Let's begin with the starting design, a nanobody directed at an S1 motif domain-containing protein from Nematocida.

Here is the target: MALPGEYGYTPRLIRPYVNSTAACIVEYIAYNHVLLRIIAIDGIKSIEVPAVIHREDAQYGIKDETKLNELFSPGDTVHGRVLSLGESGNVVISTADTAHGVVKAKDYETLQDIRMSKNKFIHNGKELNRKNAVL

And here is the nanobody: AVQLQASGGGFVQPGGSLRLSCAASGFTDSSIADGWFRQAPGKEREFVSSITYSGSTINYADSVKGRFTISRDNSKNTVYLQMNSLRAEDTATYYCAKRTTSRRGIVRDYWGQGTQVTVSS

Modelled complex:
């Protein structure tokens, strides 16, 4: 391991751990799960690892008719709790808590970041469907 | 390695013109859309313009409509931003971005390093 100031030195990034708060970028939405990439843990830049939110962990009391693409969209920034480090290479994340969910929405075609105002995402005068992180 | 290279920035007087280019290399995933964004010191990054891969949908921020034109040349993997009638408030670092999708449906967004545009009398 190289020391600070030596050629090849690389500062260590934090790693996910159970019950930490993860910041993630949404990459894929299926019927029963969402795939994400973790970018930070407890506000500190993390190694980038694959993550999953299972349908049952996305929203407390989620109903069968609710579609996950009504809660998340690719490119969204999501805050959630690490439930487990996974057995198949995906860290398991929950956004069931009201404090967890989308903190920054991304418009699919324009890539515009839409920031939350008054616990809602408003774009072009219309409220977007998201699982908002309510603080 | 994937790369977005933004270029064409510089110094220009008010009323002048610049053309920005964003050249993409190393991408194997399918393109969905590209965009231009800008960030002035002390301000948040803001949307300028976007174009879908086919060119069928184009969007502009209200502050640049009628002055800026986005275009693409897919044979060169390059997106352009023609900026006319430049104003002091257009001074910013301009970033290009690309959205891709993999064969499995994984969506990812990539950002260039940016090119500086300075409009000053």
């Amino acid at each position: 391991m190289a020391l600070p100031g030596e050629y090849g030195y690389t500062p260590r990034l934090i790693r996910p751990y159970v019950n930490s708060t993860a910041a993630c970028i949404v990459e894929y939405i299926a019927y029963n799960h969402v795939l994400l990439r973790i970018i930070a843990i407890d506000g500190i830049k993390s190694i980038e690892v694959p993550a999953v939110i299972h349908r049952e962990d996305a929203q407390y009391g989620i109903k069968d008719e609710t579609k996950l693409n009504e809660l998340f969209s690719p490119g969204d920034t999501v805050h959630g709790r690490v439930l487990s480090l996974g057995e198949s290479g995906n860290v398991v994340i929950s956004t069931a808590d009201t404090a967890h969910g989308v903190v920054k929405a991304k418009d699919y075609e324009t890539l515009q970041d839409i920031r939350m105002s008054k616990n809602k995402f408003i774009h072009n005068g219309k409220e977007l469907n998201r699982k908002n992180a309510v603080l | 390695a994937v790369q977005l290279q933004a270029s064409g920035g510089g110094f220009v007087q008010p009323g002048g013109s610049l053309r920005l280019s964003c050249a993409a290399s190393g991408f194997t995933d399918s393109s969905i859309a590209d965009g231009w964004f800008r960030q002035a010191p002390g301000k948040e990054r803001e949307f300028v313009s976007s174009i879908t891969y086919s060119g069928s949908t184009i969007n502009y921020a209200d502050s640049v409509k009628g002055r800026f034109t986005i275009s693409r040349d897919n044979s060169k993997n390059t997106v352009y931003l023609q900026m006319n009638s430049l104003r002091a408030e257009d001074t910013a670092t301009y970033y290009c971005a690309k959205r891709t999708t993999s064969r499995r449906g994984i969506v990812r967004d990539y950002w260039g390093q940016g090119t500086q545009v300075t409009v000053s009398s």

Nothing here was measured: the structures were predicted, and each effect came from comparing modelled interfaces. Numbering runs sequentially along each chain, not by an antibody scheme, and residues are the binder's unless I call them the target's.

The nanobody sat with CDR3 against a target strand. I106 lay on target E27 and Y28, V107 made a backbone-to-backbone hydrogen bond with that glutamate, and R108 formed a salt bridge to it. R99 hydrogen-bonded to the target backbone at P74 and Y108. From the framework, F37 and F47 covered target T110 through Q112, while E44 and R45 paired with target R115 and D113. Each variant was built on the best design so far, the incumbent.

## I106->V and D109->E

In CDR3, I106 rested on target E27 and Y28, and D109 on target L111. Relative to the incumbent, these replacements made the predicted interaction weaker, and were dropped. E109 gained a salt bridge to target K106, but the shorter V106 lost target Y28. Perhaps the loss outweighed the gain, though neither replacement was tested alone.

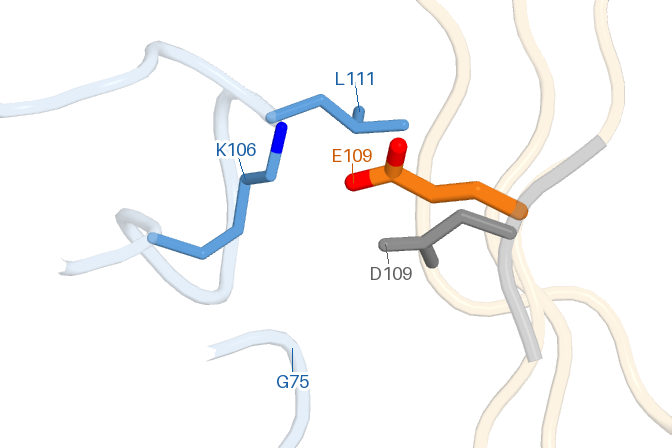
D109->E, with the old side chain gray, the new one orange, and target G75, K106 and L111 blue. Throughout, dashed lines are the polar contacts of just the one model drawn; only those that persist from model to model count as bonds in the text.

## R104->K

R104, also in CDR3, only grazed target Y28. The lysine variant was predicted to be about as good a binder as the incumbent, which stayed. Lysine kept both the charge and the glancing contact, which probably explains why.

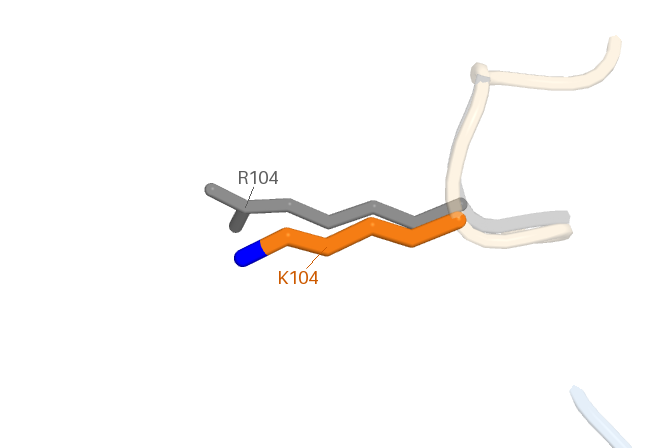
R104->K, with no target residue near enough to draw.

## S50->L and I106->T

S50 in CDR2 brushed target E109 and T110, while I106 lay on target E27 and Y28. With both replaced, predicted affinity worsened sharply, and neither was kept. The variant could not be placed reliably on the target, so there were no contacts to explain the loss.

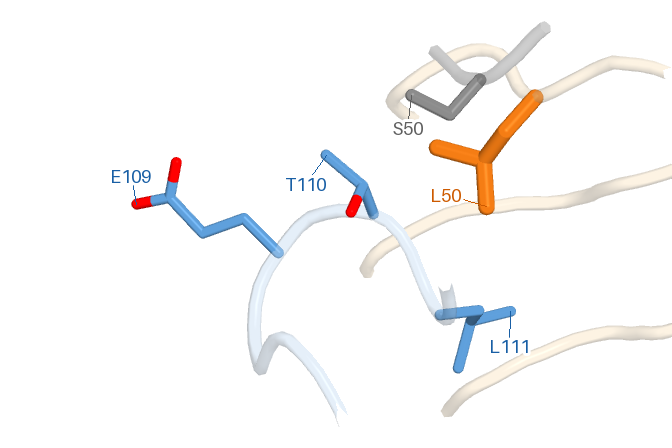
S50->L beside target E109, T110 and L111.

## N59->L and R108->K

N59 in CDR2 leaned on target T110, and R108 in CDR3 paired with target E27, close to the positive target R37. Judged against the incumbent, these replacements conferred greatly diminished predicted binding and were discarded. No trustworthy pose emerged. Lysine may have been a poor stand-in for arginine's broad charged group, but the leucine could equally have been responsible.

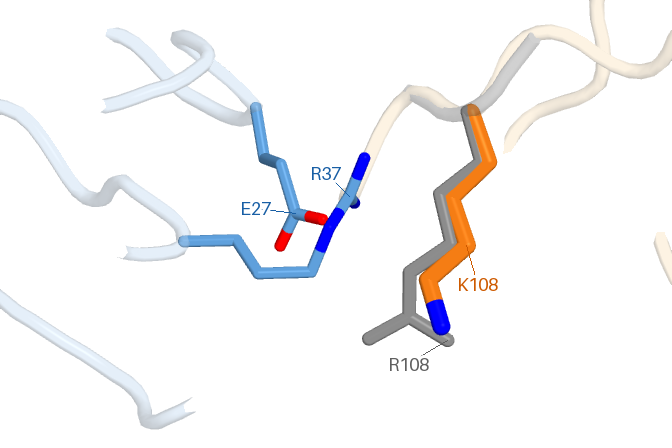
R108->K beside target E27 and R37.

## T57->K and S102->N

T57 in CDR2 scarcely reached target E109, and S102 in CDR3 had no consistent partner. In this variant, modelled recognition of the target was better, and it became the incumbent. K57 now lay against target E109 and formed a salt bridge, while N102 still had no partner. That suggests the lysine helped, although the two were not separated.

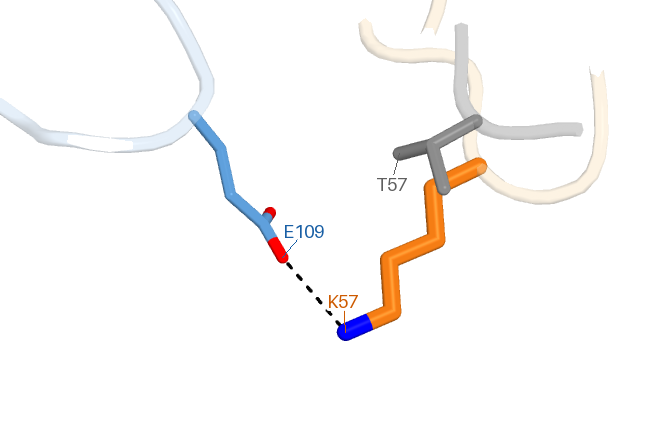
T57->K beside target E109.

## S50->Y and I106->H

By now S50 in CDR2 sat against target T110, with I106 in CDR3 still on target E27 and Y28. Together, these replacements were predicted to impair binding severely, so the incumbent stood. The pose was too uncertain to interpret, and either new ring might have fitted poorly.

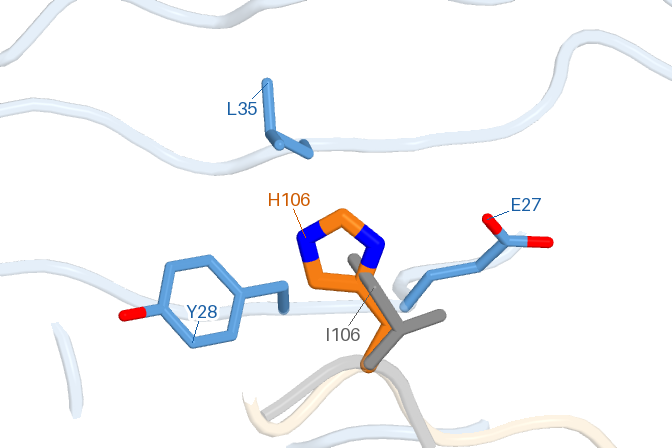
I106->H beside target E27, Y28 and L35.

## T101->K

T101 in CDR3 made no lasting contact with the target. Relative to the incumbent, lysine made the predicted interaction stronger, and it was carried forward. Yet K101 only skimmed target Y108, and I32 in CDR1 lost its packing against that ring. The contacts don't explain this gain.

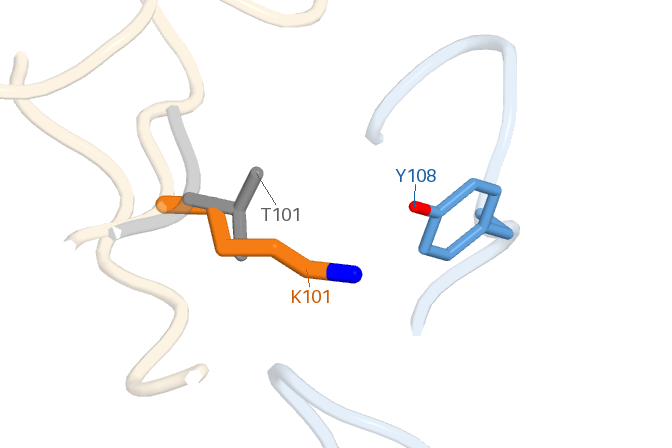
T101->K beside target Y108.

## S50->Y

Here the CDR2 serine resting on target T110 was replaced on its own. The variant was predicted to be a far worse binder than the incumbent, and was set aside. Y50 pressed against target E109 and T110, but K57 and N59 lost their packing on those same residues. The bulky ring seems to have displaced its neighbours.

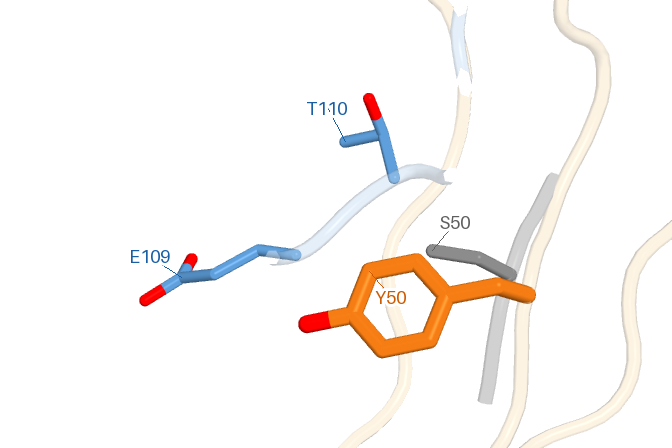
S50->Y beside target E109 and T110.

## G105->P

G105 in CDR3 lightly touched target E27 and Y28. With proline there, computed affinity worsened, so glycine stayed. P105 settled onto target Y28, while I106 came off it. Proline restricts the backbone, and may have denied the loop the shape that seated the isoleucine.

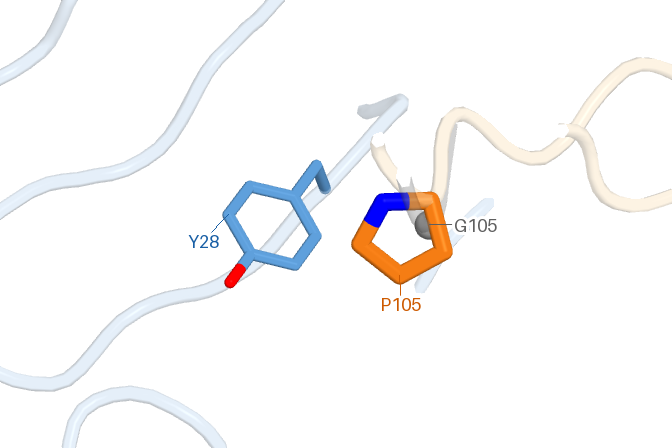
G105->P beside target Y28.

## K57->I

Back in CDR2, K57 held target E109 through packing and a salt bridge. Judged against the incumbent, isoleucine conferred diminished predicted binding and was rejected. I57 hardly reached the glutamate, and I32's return to target Y108 did not compensate. This single replacement suggests that length and positive charge mattered at 57.

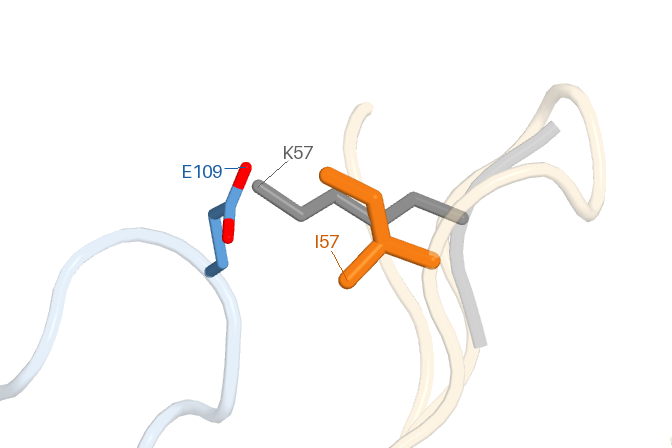
K57->I beside target E109.

## K98->I

K98, near the start of CDR3, had only marginal contact with target L111. In the isoleucine variant, modelled recognition was essentially intact, and the incumbent remained. I98 was just as peripheral, so its hydrophobic side chain presumably had little to work with.

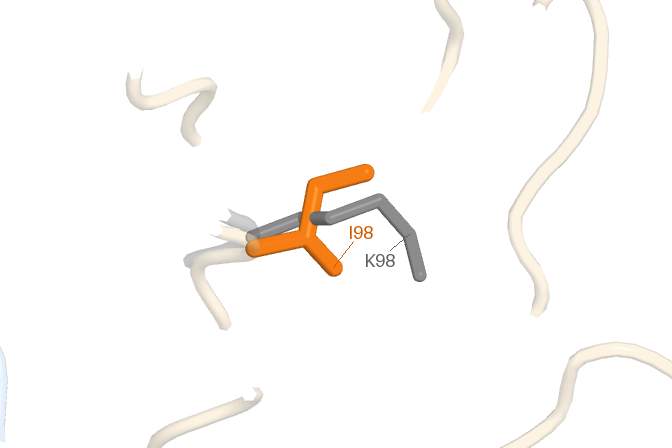
K98->I, with no target residue close enough to show.

## D34->T

D34 in CDR1 had no regular partner on the target. Threonine was predicted to improve binding, and this variant took over. T34 had no partner either, but I32 regained its packing on target Y108. The effect may have been indirect, with the replacement helping CDR1 settle.

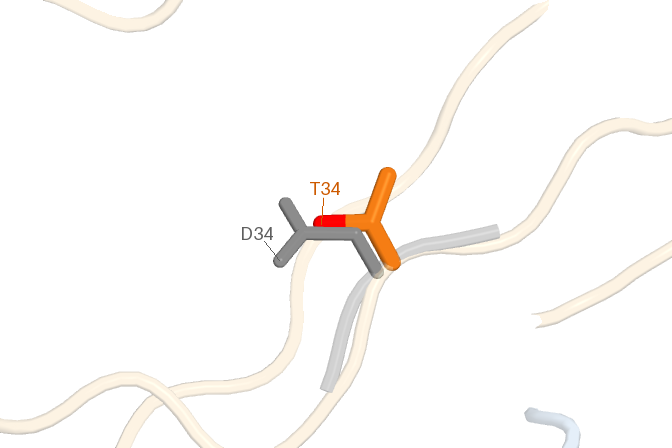
D34->T, with no target residue within drawing range.

## S50->V and A97->F

S50 in CDR2 lay against target T110, and A97, at the base of CDR3, just brushed target L111. Relative to the incumbent, the pair made the predicted interaction much weaker, and was dropped. No dependable pose was found. Crowding is plausible, since both side chains grew, but we can't assign it to either.

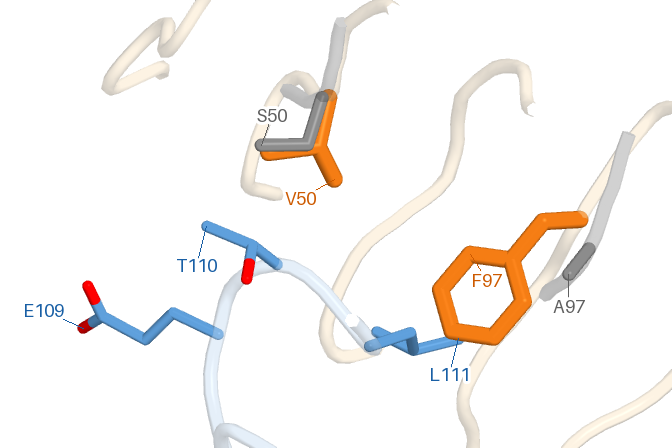
S50->V and A97->F, laid onto the earlier design's pose, beside target E109, T110 and L111.

## R99->I

R99 in CDR3 hydrogen-bonded to the backbone of target P74 and Y108, and lay against target Y108 and L111. The isoleucine variant was computed to be a much poorer binder than the incumbent, so arginine stayed.

I99 still packed against target K106, Y108 and L111, and new contacts appeared, including a salt bridge from D109 to target K106. But the arginine's hydrogen bonds were gone, as were V107's backbone bond to target E27, E44's salt bridge to target R115 and F37's contact with target Q112. Arginine apparently held the wider interface in register, which packing alone could not do.

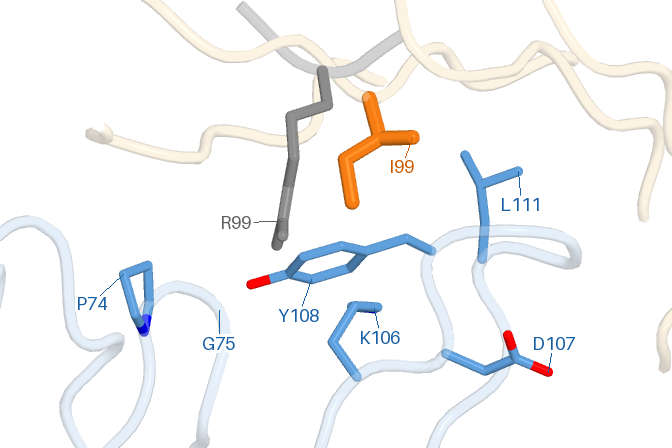
R99->I among target P74, G75, K106, D107, Y108 and L111.

## G55->A and K57->R

In CDR2, G55 had no stable target contact, while K57 paired with target E109. With both replaced, predicted affinity improved, giving a new incumbent. R57 kept the salt bridge, though not the packing, and A55 found no partner. Arginine may have paired more favorably, or alanine may have steadied the loop; the contacts don't settle it.

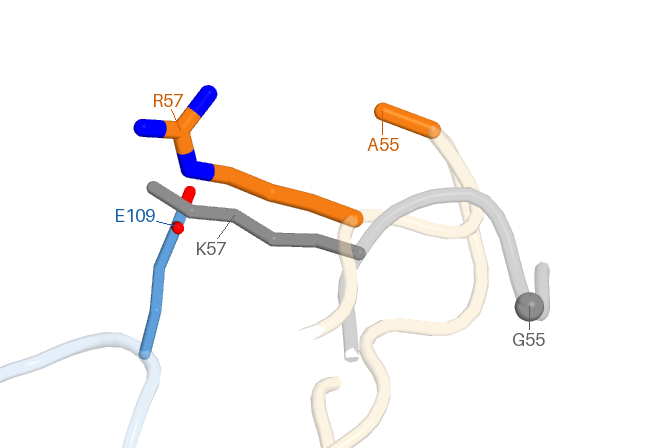
K57->R and G55->A, shown with target E109.

## I32->L and T52->S

I32 in CDR1 rested on target Y108, and T52 in CDR2 on target E109. These replacements were predicted to impair binding, and were not kept. L32 merely grazed the tyrosine, and S52 lost steady contact altogether. Both old residues branched next to the backbone, a shape that may have suited one or both sites.

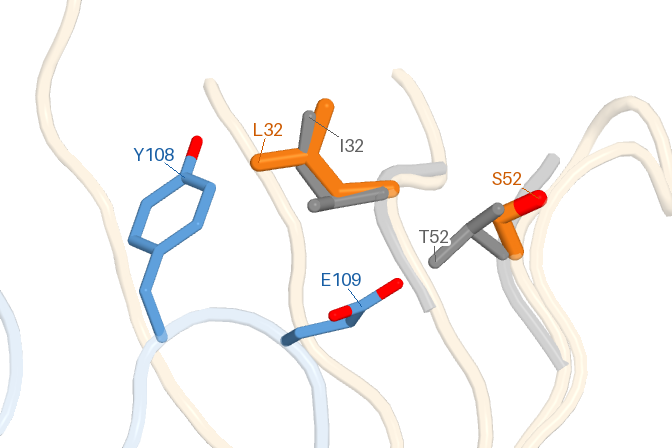
I32->L and T52->S beside target Y108 and E109.

## Where we ended up

The best design overall came from the G55->A and K57->R variant, and was predicted to bind far better than the start. In all, it carried D34->T, G55->A, T57->R, T101->K and S102->N.

Here is its sequence: AVQLQASGGGFVQPGGSLRLSCAASGFTDSSIATGWFRQAPGKEREFVSSITYSASRINYADSVKGRFTISRDNSKNTVYLQMNSLRAEDTATYYCAKRTKNRRGIVRDYWGQGTQVTVSS

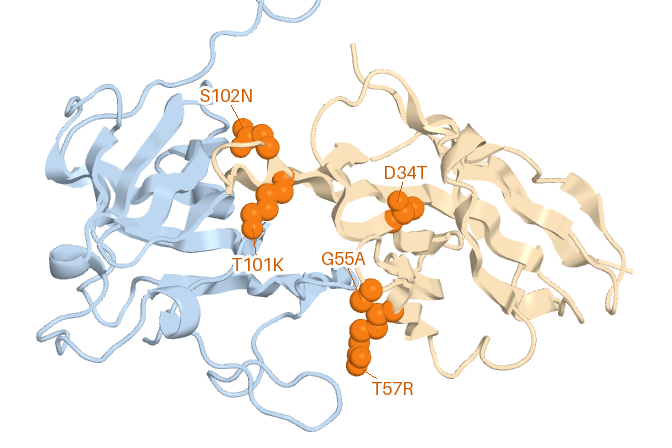
The final complex, with the target pale blue, the binder pale orange, and side chains that differ from the start as orange spheres.

So what did this target want? The predictions favored arginine at 99 to hydrogen-bond with the target backbone, and a long, positive side chain at 57 facing target E109. They favored keeping G105 through R108 along target E27 and Y28, and threonine over aspartate at 34 and lysine at 101, for less clear reasons. I32, T52 and N59 supplied packing on target Y108 through T110, though they were only tested in pairs. F37, F47 and R45 covered target T110 through D113, but, like V107, were never varied.

The predictions argued against proline at 105, against trading the polar contacts at 57 or 99 for hydrophobic ones, and against enlarging S50. Every larger residue there came with a steep predicted loss, although only tyrosine was tested alone.